The target is a DUF433 domain-containing protein from Protofrankia.

Target sequence: MRFTRITVNPAQMGGVPCPRGLRIPVATVVGTIADRMAVGEITSELPELTAEDVREALLFAAEAVREQQLPLLAGA

Starting nanobody, numbered sequentially along the chain: DVQLVESGGGLVQPGGSLRLSCAASGRTISSLTVGWFRQAPGKAREFVVAILKGRIQTDAVSLEGRFTISRDNAKNTVYLQINSLRPEDTAVYYCASTRLYIYGGNASDELFRYWGQGTLVTVSS

Computed backbone of the complex, before any changes:
Amino acid sequence: MRFTRITVNPAQMGGVPCPRGLRIPVATVVGTIADRMAVGEITSELPELTAEDVREALLFAAEAVREQQLPLLAGA
Amino acid sequence: DVQLVESGGGLVQPGGSLRLSCAASGRTISSLTVGWFRQAPGKAREFVVAILKGRIQTDAVSLEGRFTISRDNAKNTVYLQINSLRPEDTAVYYCASTRLYIYGGNASDELFRYWGQGTLVTVSS
């Protein structure tokens, strides 16, 4: 899947996905949306981040969940 | 629109303890994620520990239990308790805050919007 704005660099933040090489993890963006902060508030808090970055971060997270089955209560 | 003022730094002997304070104004501290960073001479600034916004009662621990962050909502203040001090803990300690939800323990300074001026901790050799 192509996410032209998401980067993964092992030397940056332990290799977690980040928008456009910014030191802002996709997980932080997703978690902040889940914590009920609006996109406009996030981009005001982080001026280098755009609404498109937020949107692509959410799409990336959705694809990552679809590609991996998380072992929530899967016993041995 | 958040102002942070650190205090409590000073000279301390190895093995000693110190409590740093971060007094906030402009926003209620419980609505902020507050973290501590430090910068040793000639080194990059590094993340120490953070206390997440929205928690009713939280303490967070770093560096094998030597660093404990806590919050006093009535005083709008966050504390960093530093125990078993070592010479390598010598640094300027910065309080920083963000409205973002920080997931996990690996935070970067780009995530924090507001910063204090820093307080110097010197551990004598």

All structures and effects on binding are computed by a prediction model, so they are plausible estimates rather than measurements.

## Mutant 1: R99N

Incorporating R99N in the binder's CDR3 loop is predicted to leave affinity essentially unchanged. Arg99 lies against target Met37 and Glu45, forms a salt bridge with Glu41 and makes a backbone hydrogen bond to Glu45. Asparagine keeps the packing and a hydrogen bond to Glu45 but loses the salt bridge, while binder Leu100 loses contact with target Thr28 and Glu45. The salt bridge thus appears dispensable. The starting design remains the parent, the running best from which each mutant is made.

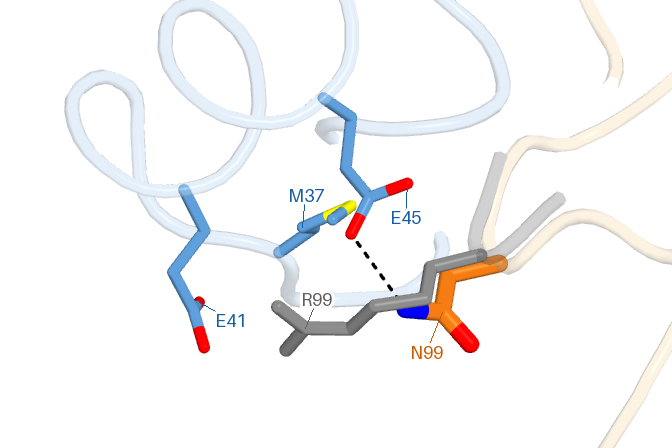
R99N beside target Met37, Glu41 and Glu45, with the old side chain in gray, the new one in orange and target residues in blue. Dashes in these pictures mark polar contacts in a single prediction; only those that persist from model to model count as bonds in the text.

## Mutant 2: R113K

R113K makes predicted binding no different. Arg113, near the end of CDR3, rests against target Glu45, and lysine does the same. Both offer a long, positively charged side chain to an acidic partner, which may explain their equivalence. The parent keeps arginine.

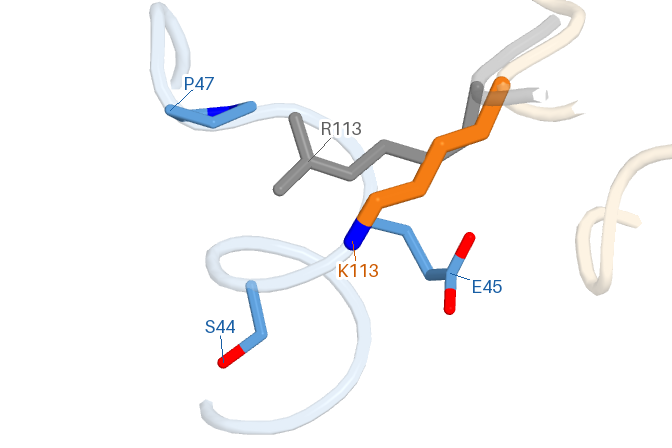
R113K with target Ser44, Glu45 and Pro47.

## Mutant 3: S108Y

The S108Y replacement in CDR3 spares predicted affinity for the target. Serine contacts target Met13 and Arg23, whereas tyrosine retains only Met13. The much larger ring is accommodated but finds no new partner, and it is not carried forward.

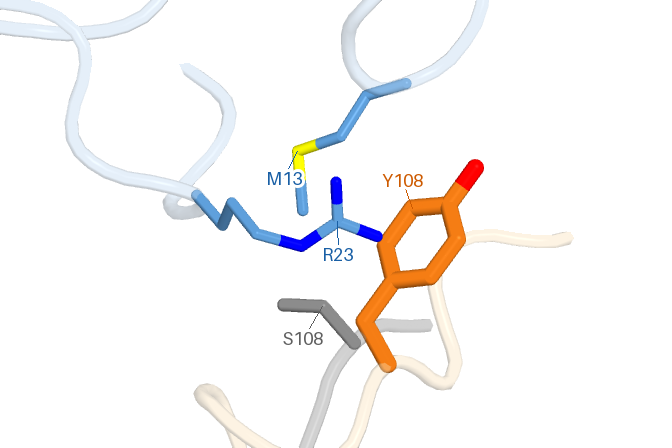
S108Y with target Met13 and Arg23.

## Mutant 4: Y101F

In this binder, Y101F does not appreciably alter modelled binding. Either ring at this CDR3 position lies against target Gly31, Thr32 and Asp35, with a backbone hydrogen bond to Thr32. Binder Leu100 also gains contact with target Thr32. The tyrosine hydroxyl seems to add little on this helix, and the parent is unchanged.

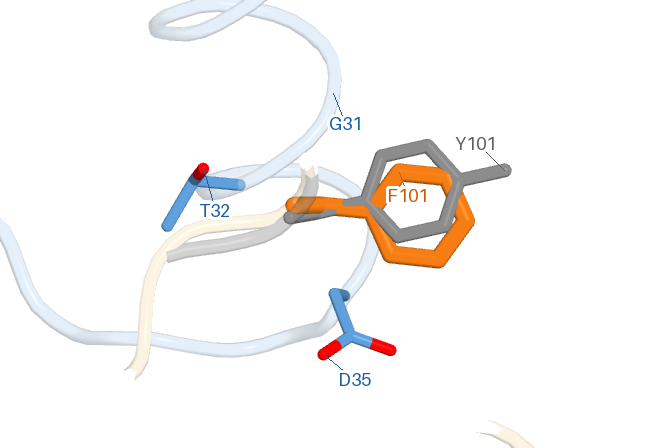
Y101F beside target Gly31, Thr32 and Asp35.

## Mutant 5: R113D

Incorporating R113D is expected to reduce affinity. The parent's arginine contacts target Glu45, but the mutant cannot be placed reliably on the target, so its contacts are unknown. Since lysine is tolerated, a reasonable inference is that a short, negative side chain is poorly suited to a place beside this glutamate. Arg113 stays.

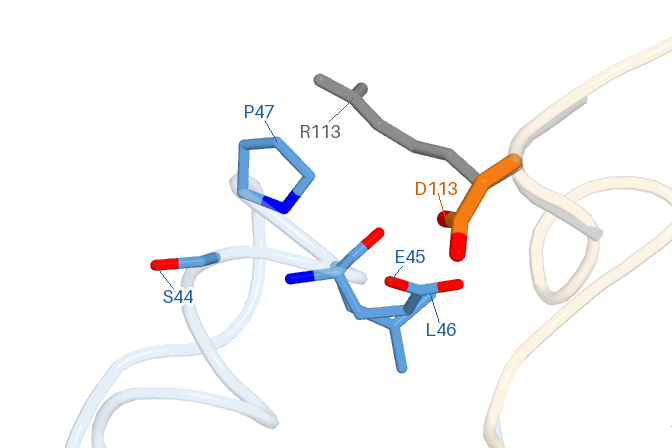
R113D laid onto the parent's pose, with target Ser44, Glu45, Leu46 and Pro47.

## Mutant 6: E110G

E110G leaves computed binding about the same. Glu110 in CDR3 lies against target Arg23 and forms a salt bridge with it, while glycine only grazes target Leu46. Exposed ion pairs often yield little net energy because water competes for both charges, which may apply here. The parent retains glutamate.

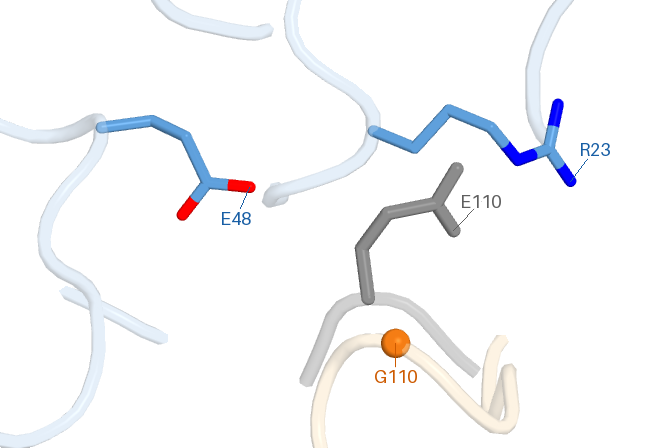
E110G with target Arg23 and Glu48.

## Mutant 7: S108A

The S108A replacement has little effect on predicted affinity. Alanine preserves the serine's contacts with target Met13 and Arg23, and binder Leu100 adds one with target Thr32. Together with S108Y, this suggests that the position needs neither the serine hydroxyl nor a particular size. Ser108 remains.

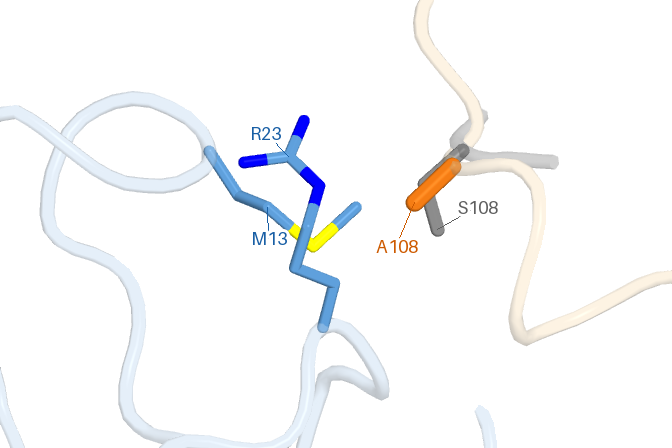
S108A beside target Met13 and Arg23.

## Mutant 8: T98Y

In this binder, T98Y reduces predicted binding. Thr98, near the start of CDR3, makes only marginal contact with target Glu45, and the mutant yields no dependable binding geometry. An aromatic ring in place of the compact threonine may crowd the base of the loop, although no contacts are available to confirm this. The replacement is discarded.

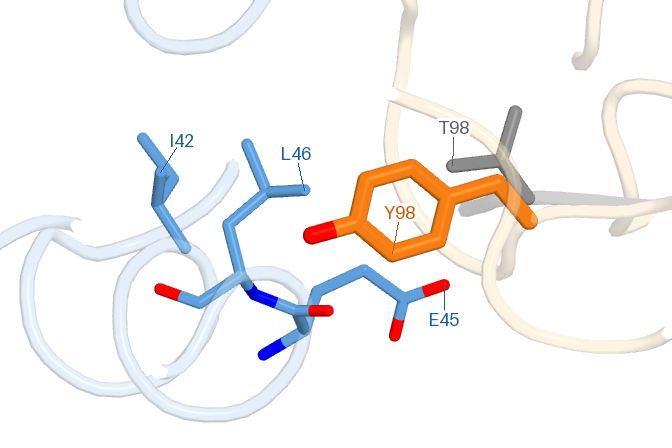
T98Y laid onto the parent's pose, with target Ile42, Glu45 and Leu46.

## Mutant 9: L100V

Incorporating L100V in CDR3 is predicted to boost affinity. Leucine contacts target Thr28, Glu45 and Leu46, whereas valine sits against Thr32 and Leu46. Elsewhere, binder Thr98 gains a hydrogen bond to target Glu45, binder Glu110 reaches target Ile24, and binder Arg113 reaches target Pro47. Binder Tyr101 loses its contact with target Gly31 and its backbone hydrogen bond to Thr32.

The shorter, branched side chain remains hydrophobic and may let the whole loop settle more favorably, so the benefit cannot be assigned to any one contact. This mutant becomes the parent.

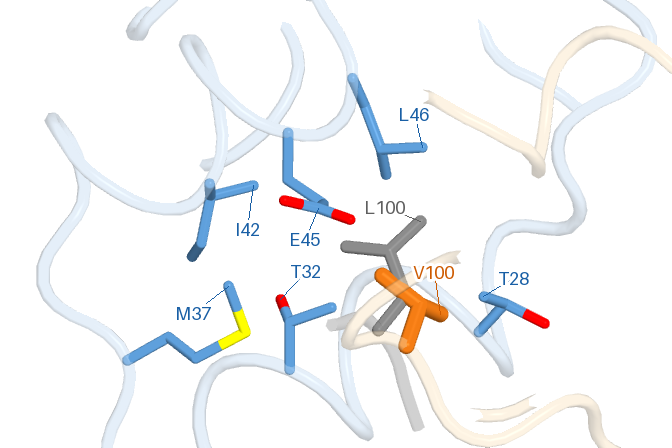
L100V among target Thr28, Thr32, Met37, Ile42, Glu45 and Leu46.

## Mutant 10: A107V

A107V makes modelled binding stronger. Alanine and valine at this CDR3 position both merely brush target Met13, so the contacts do not explain the gain. Valine restricts the backbone more than alanine and could steady the loop, but this is conjecture. The parent now carries L100V+A107V.

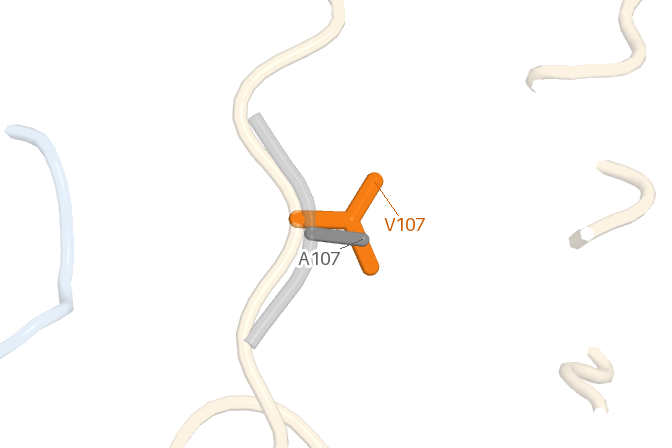
A107V, with no target residue near enough to be drawn.

## Mutant 11: E110A

The E110A replacement spares computed affinity for the target. In the current parent, Glu110 rests against target Arg23 and hydrogen bonds to its backbone. Alanine keeps the packing without the bond, and binder Val100 gains contact with target Glu45. As with glycine, removing the carboxylate appears to cost little. Glu110 is retained.

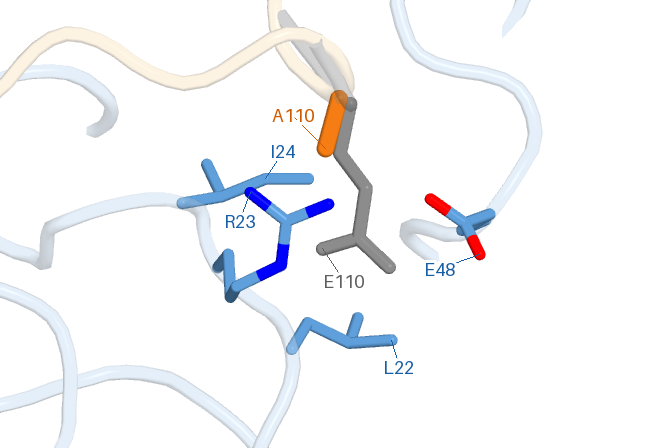
E110A with target Leu22, Arg23, Ile24 and Glu48.

## Mutant 12: V107H

In this binder, V107H reduces predicted binding. Valine's slight contact with target Met13 gives way to a histidine with no persistent partner. Its neighbors are also affected: binder Asn106 loses contact with target Val16, binder Asp109 loses its salt bridge with target Arg23, and binder Glu110 loses its hydrogen bond to that arginine's backbone. Position 107 may therefore act indirectly, by shaping this stretch of CDR3. Val107 stays.

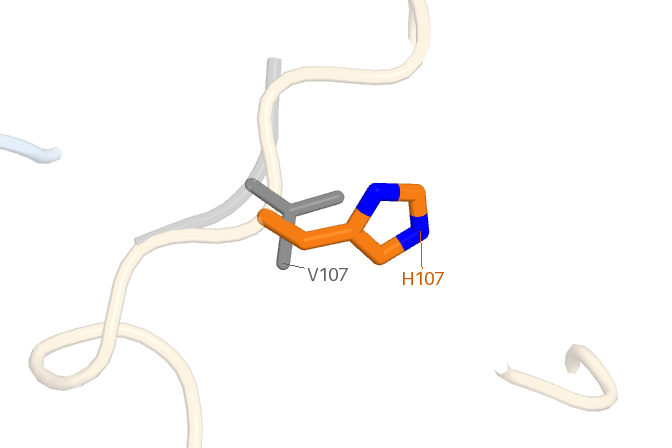
V107H, with no target residue within drawing range.

## Mutant 13: L111F

Incorporating L111F in CDR3 is expected to reduce affinity sharply. Leucine nestles against Ile24 and Pro25 in a target loop, while the phenylalanine mutant has no reliable placement. Both side chains are hydrophobic, so the likely difficulty is shape, with the larger, flat ring unable to fit where leucine does. The parent keeps Leu111.

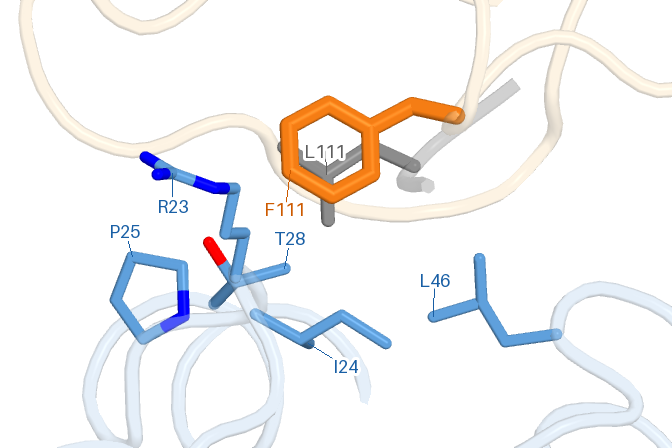
L111F with target Arg23, Ile24, Pro25, Thr28 and Leu46.

## Mutant 14: Y103F

Y103F makes little difference to modelled binding. Tyr103 in CDR3 covers target Ala27, Thr28 and Gly31 and makes a backbone hydrogen bond to Thr28. Phenylalanine keeps that bond and the Ala27 contact, and binder Val100 picks up target Glu45. The hydroxyl and the lost packing appear expendable, but the replacement brings no advantage and is not adopted.

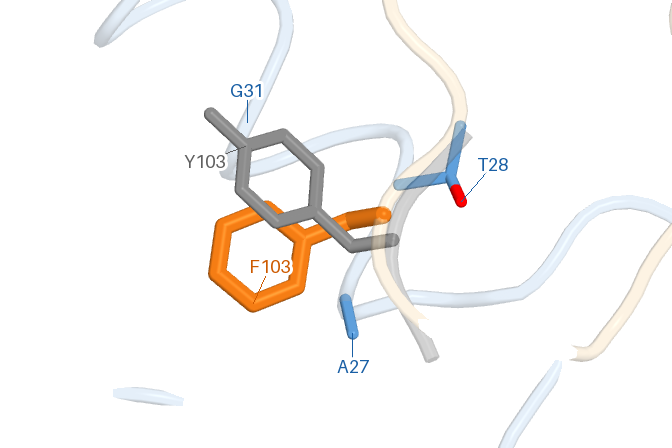
Y103F beside target Ala27, Thr28 and Gly31.

## Mutant 15: T98S

The T98S replacement leaves predicted affinity roughly intact. Threonine hydrogen bonds to target Glu45 in this parent, whereas serine only skims that residue. Set against the tyrosine result, this suggests that small size matters more here than the hydrogen bond. Thr98 remains.

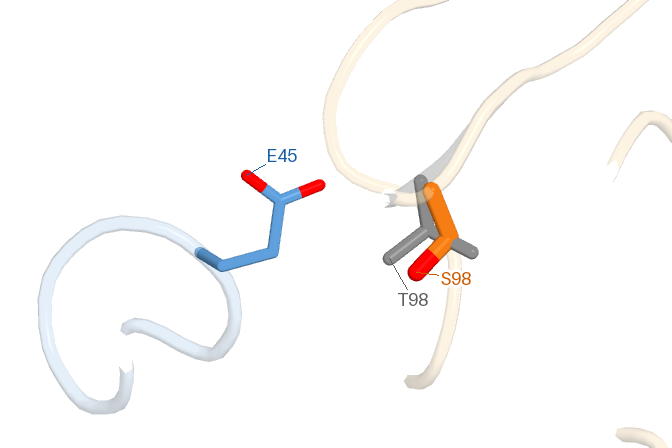
T98S with target Glu45.

## Mutant 16: N106L

In this binder, N106L boosts computed binding. Asn106 in CDR3 hydrogen bonds to the backbone of target Met13 and contacts Val16. Leucine gives up the bond and spans target Met13, Val16 and Pro25, while binder Tyr103 loses its backbone hydrogen bond to target Thr28. These target loop residues form a nonpolar patch, and burying it plausibly outweighs the lost polar interactions. The parent becomes L100V+N106L+A107V.

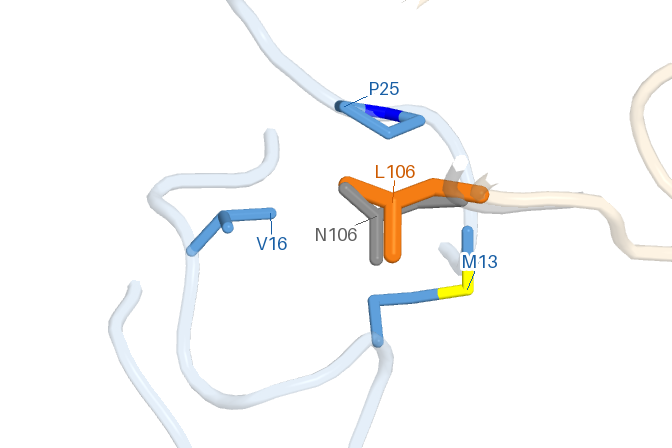
N106L with target Met13, Val16 and Pro25.

## Mutant 17: T98H

Incorporating T98H is predicted to reduce affinity greatly. Threonine now has only a glancing contact with target Glu45, and the histidine mutant cannot be positioned with confidence. Both rings tried here are harmful while serine is tolerated, which supports the inference that space is limited at the base of CDR3. The parent is unchanged.

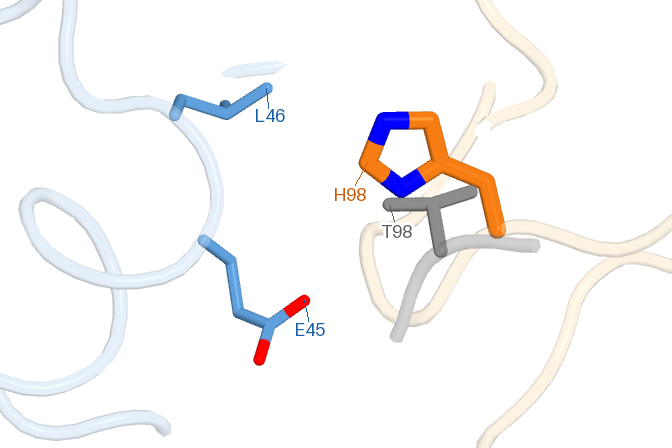
T98H with target Glu45 and Leu46.

## Mutant 18: K53E

K53E makes predicted binding weaker. Lys53 in CDR2 forms a salt bridge with target Asp35, whereas glutamate holds no stable contact with the target. Binder Arg99 also loses contact with target Met37. Reversing the charge probably turns attraction to the aspartate into repulsion, and Lys53 is kept.

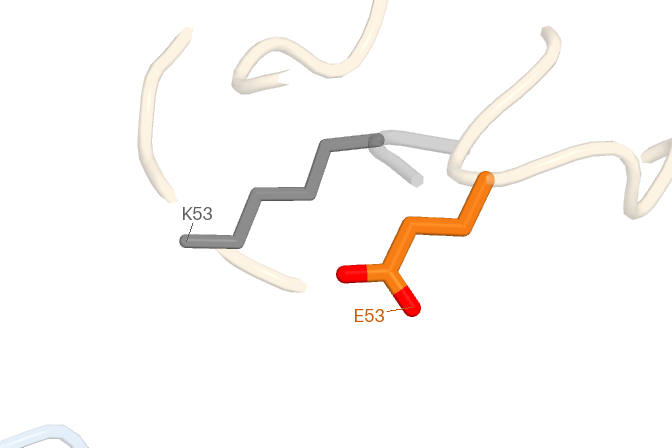
K53E with the parent laid onto the mutant's pose and no target residue close enough to be drawn.

## Mutant 19: L106A

The L106A replacement severely compromises modelled affinity for the target. Leucine covers target Met13, Val16 and Pro25, but alanine scarcely reaches Met13 and Pro25. Binder Glu110 also loses the salt bridge it makes with target Arg23 in this parent. Binder Tyr103 regains its backbone hydrogen bond to target Thr28 and binder Leu111 gains contact with target Pro25, without offsetting the loss. A methyl group is presumably too small to cover the nonpolar patch, and Leu106 stays.

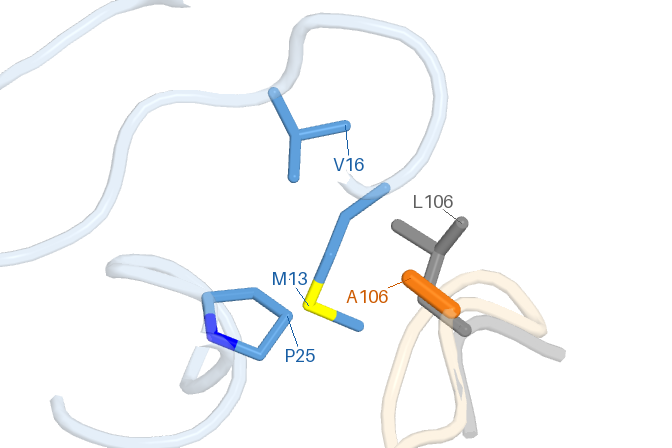
L106A with target Met13, Val16 and Pro25.

## Final design

The best design is L100V+N106L+A107V. It is predicted to bind far better than the starting nanobody, with moderate confidence in the modelled interface.

Final sequence: DVQLVESGGGLVQPGGSLRLSCAASGRTISSLTVGWFRQAPGKAREFVVAILKGRIQTDAVSLEGRFTISRDNAKNTVYLQINSLRPEDTAVYYCASTRVYIYGGLVSDELFRYWGQGTLVTVSS

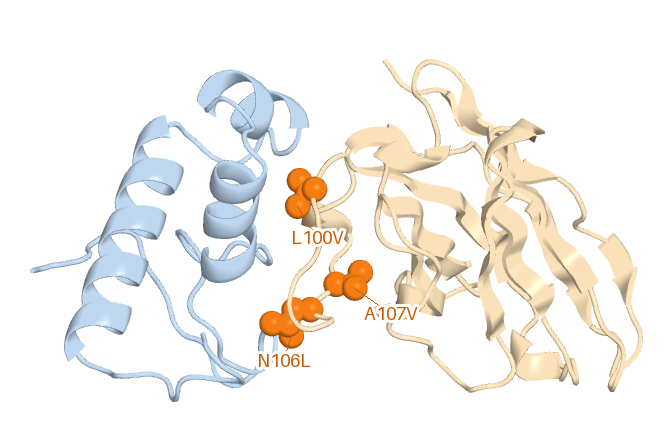
The final complex, with the target in pale blue, the binder in pale orange and the side chains of L100V+N106L+A107V as orange spheres.

## What the target wants from a binder

The predictions favor a CDR3 that presents aliphatic side chains of well-matched size. Binder Val100 suits target Thr32 and Leu46, binder Leu106 covers target Met13, Val16 and Pro25, and binder Leu111 rests on target Ile24. The preferred size is local, since valine outperforms leucine at 100 while leucine far outperforms alanine at 106. Valine is also favored at binder position 107, perhaps through loop shape, as it hardly meets the target.

Around these contacts, the predictions favor positive side chains facing the target's acidic helix residues: lysine at binder position 53 for Asp35, and arginine or lysine at 113 for Glu45. Binder position 98 is best kept small, as threonine or serine.

Other interface positions are more permissive in the parents where they are tested. The salt bridges from binder Arg99 to target Glu41 and from binder Glu110 to target Arg23 can each be removed at little predicted cost. Binder positions 101 and 103 accept phenylalanine, and 108 accepts alanine or tyrosine. Binder Asp109 also pairs with target Arg23, but no mutant isolates its contribution.

The binder changes that the predictions disfavor are negative charges at 53 or 113, rings at 98, histidine at 107, phenylalanine at 111 and shortening Leu106 to alanine.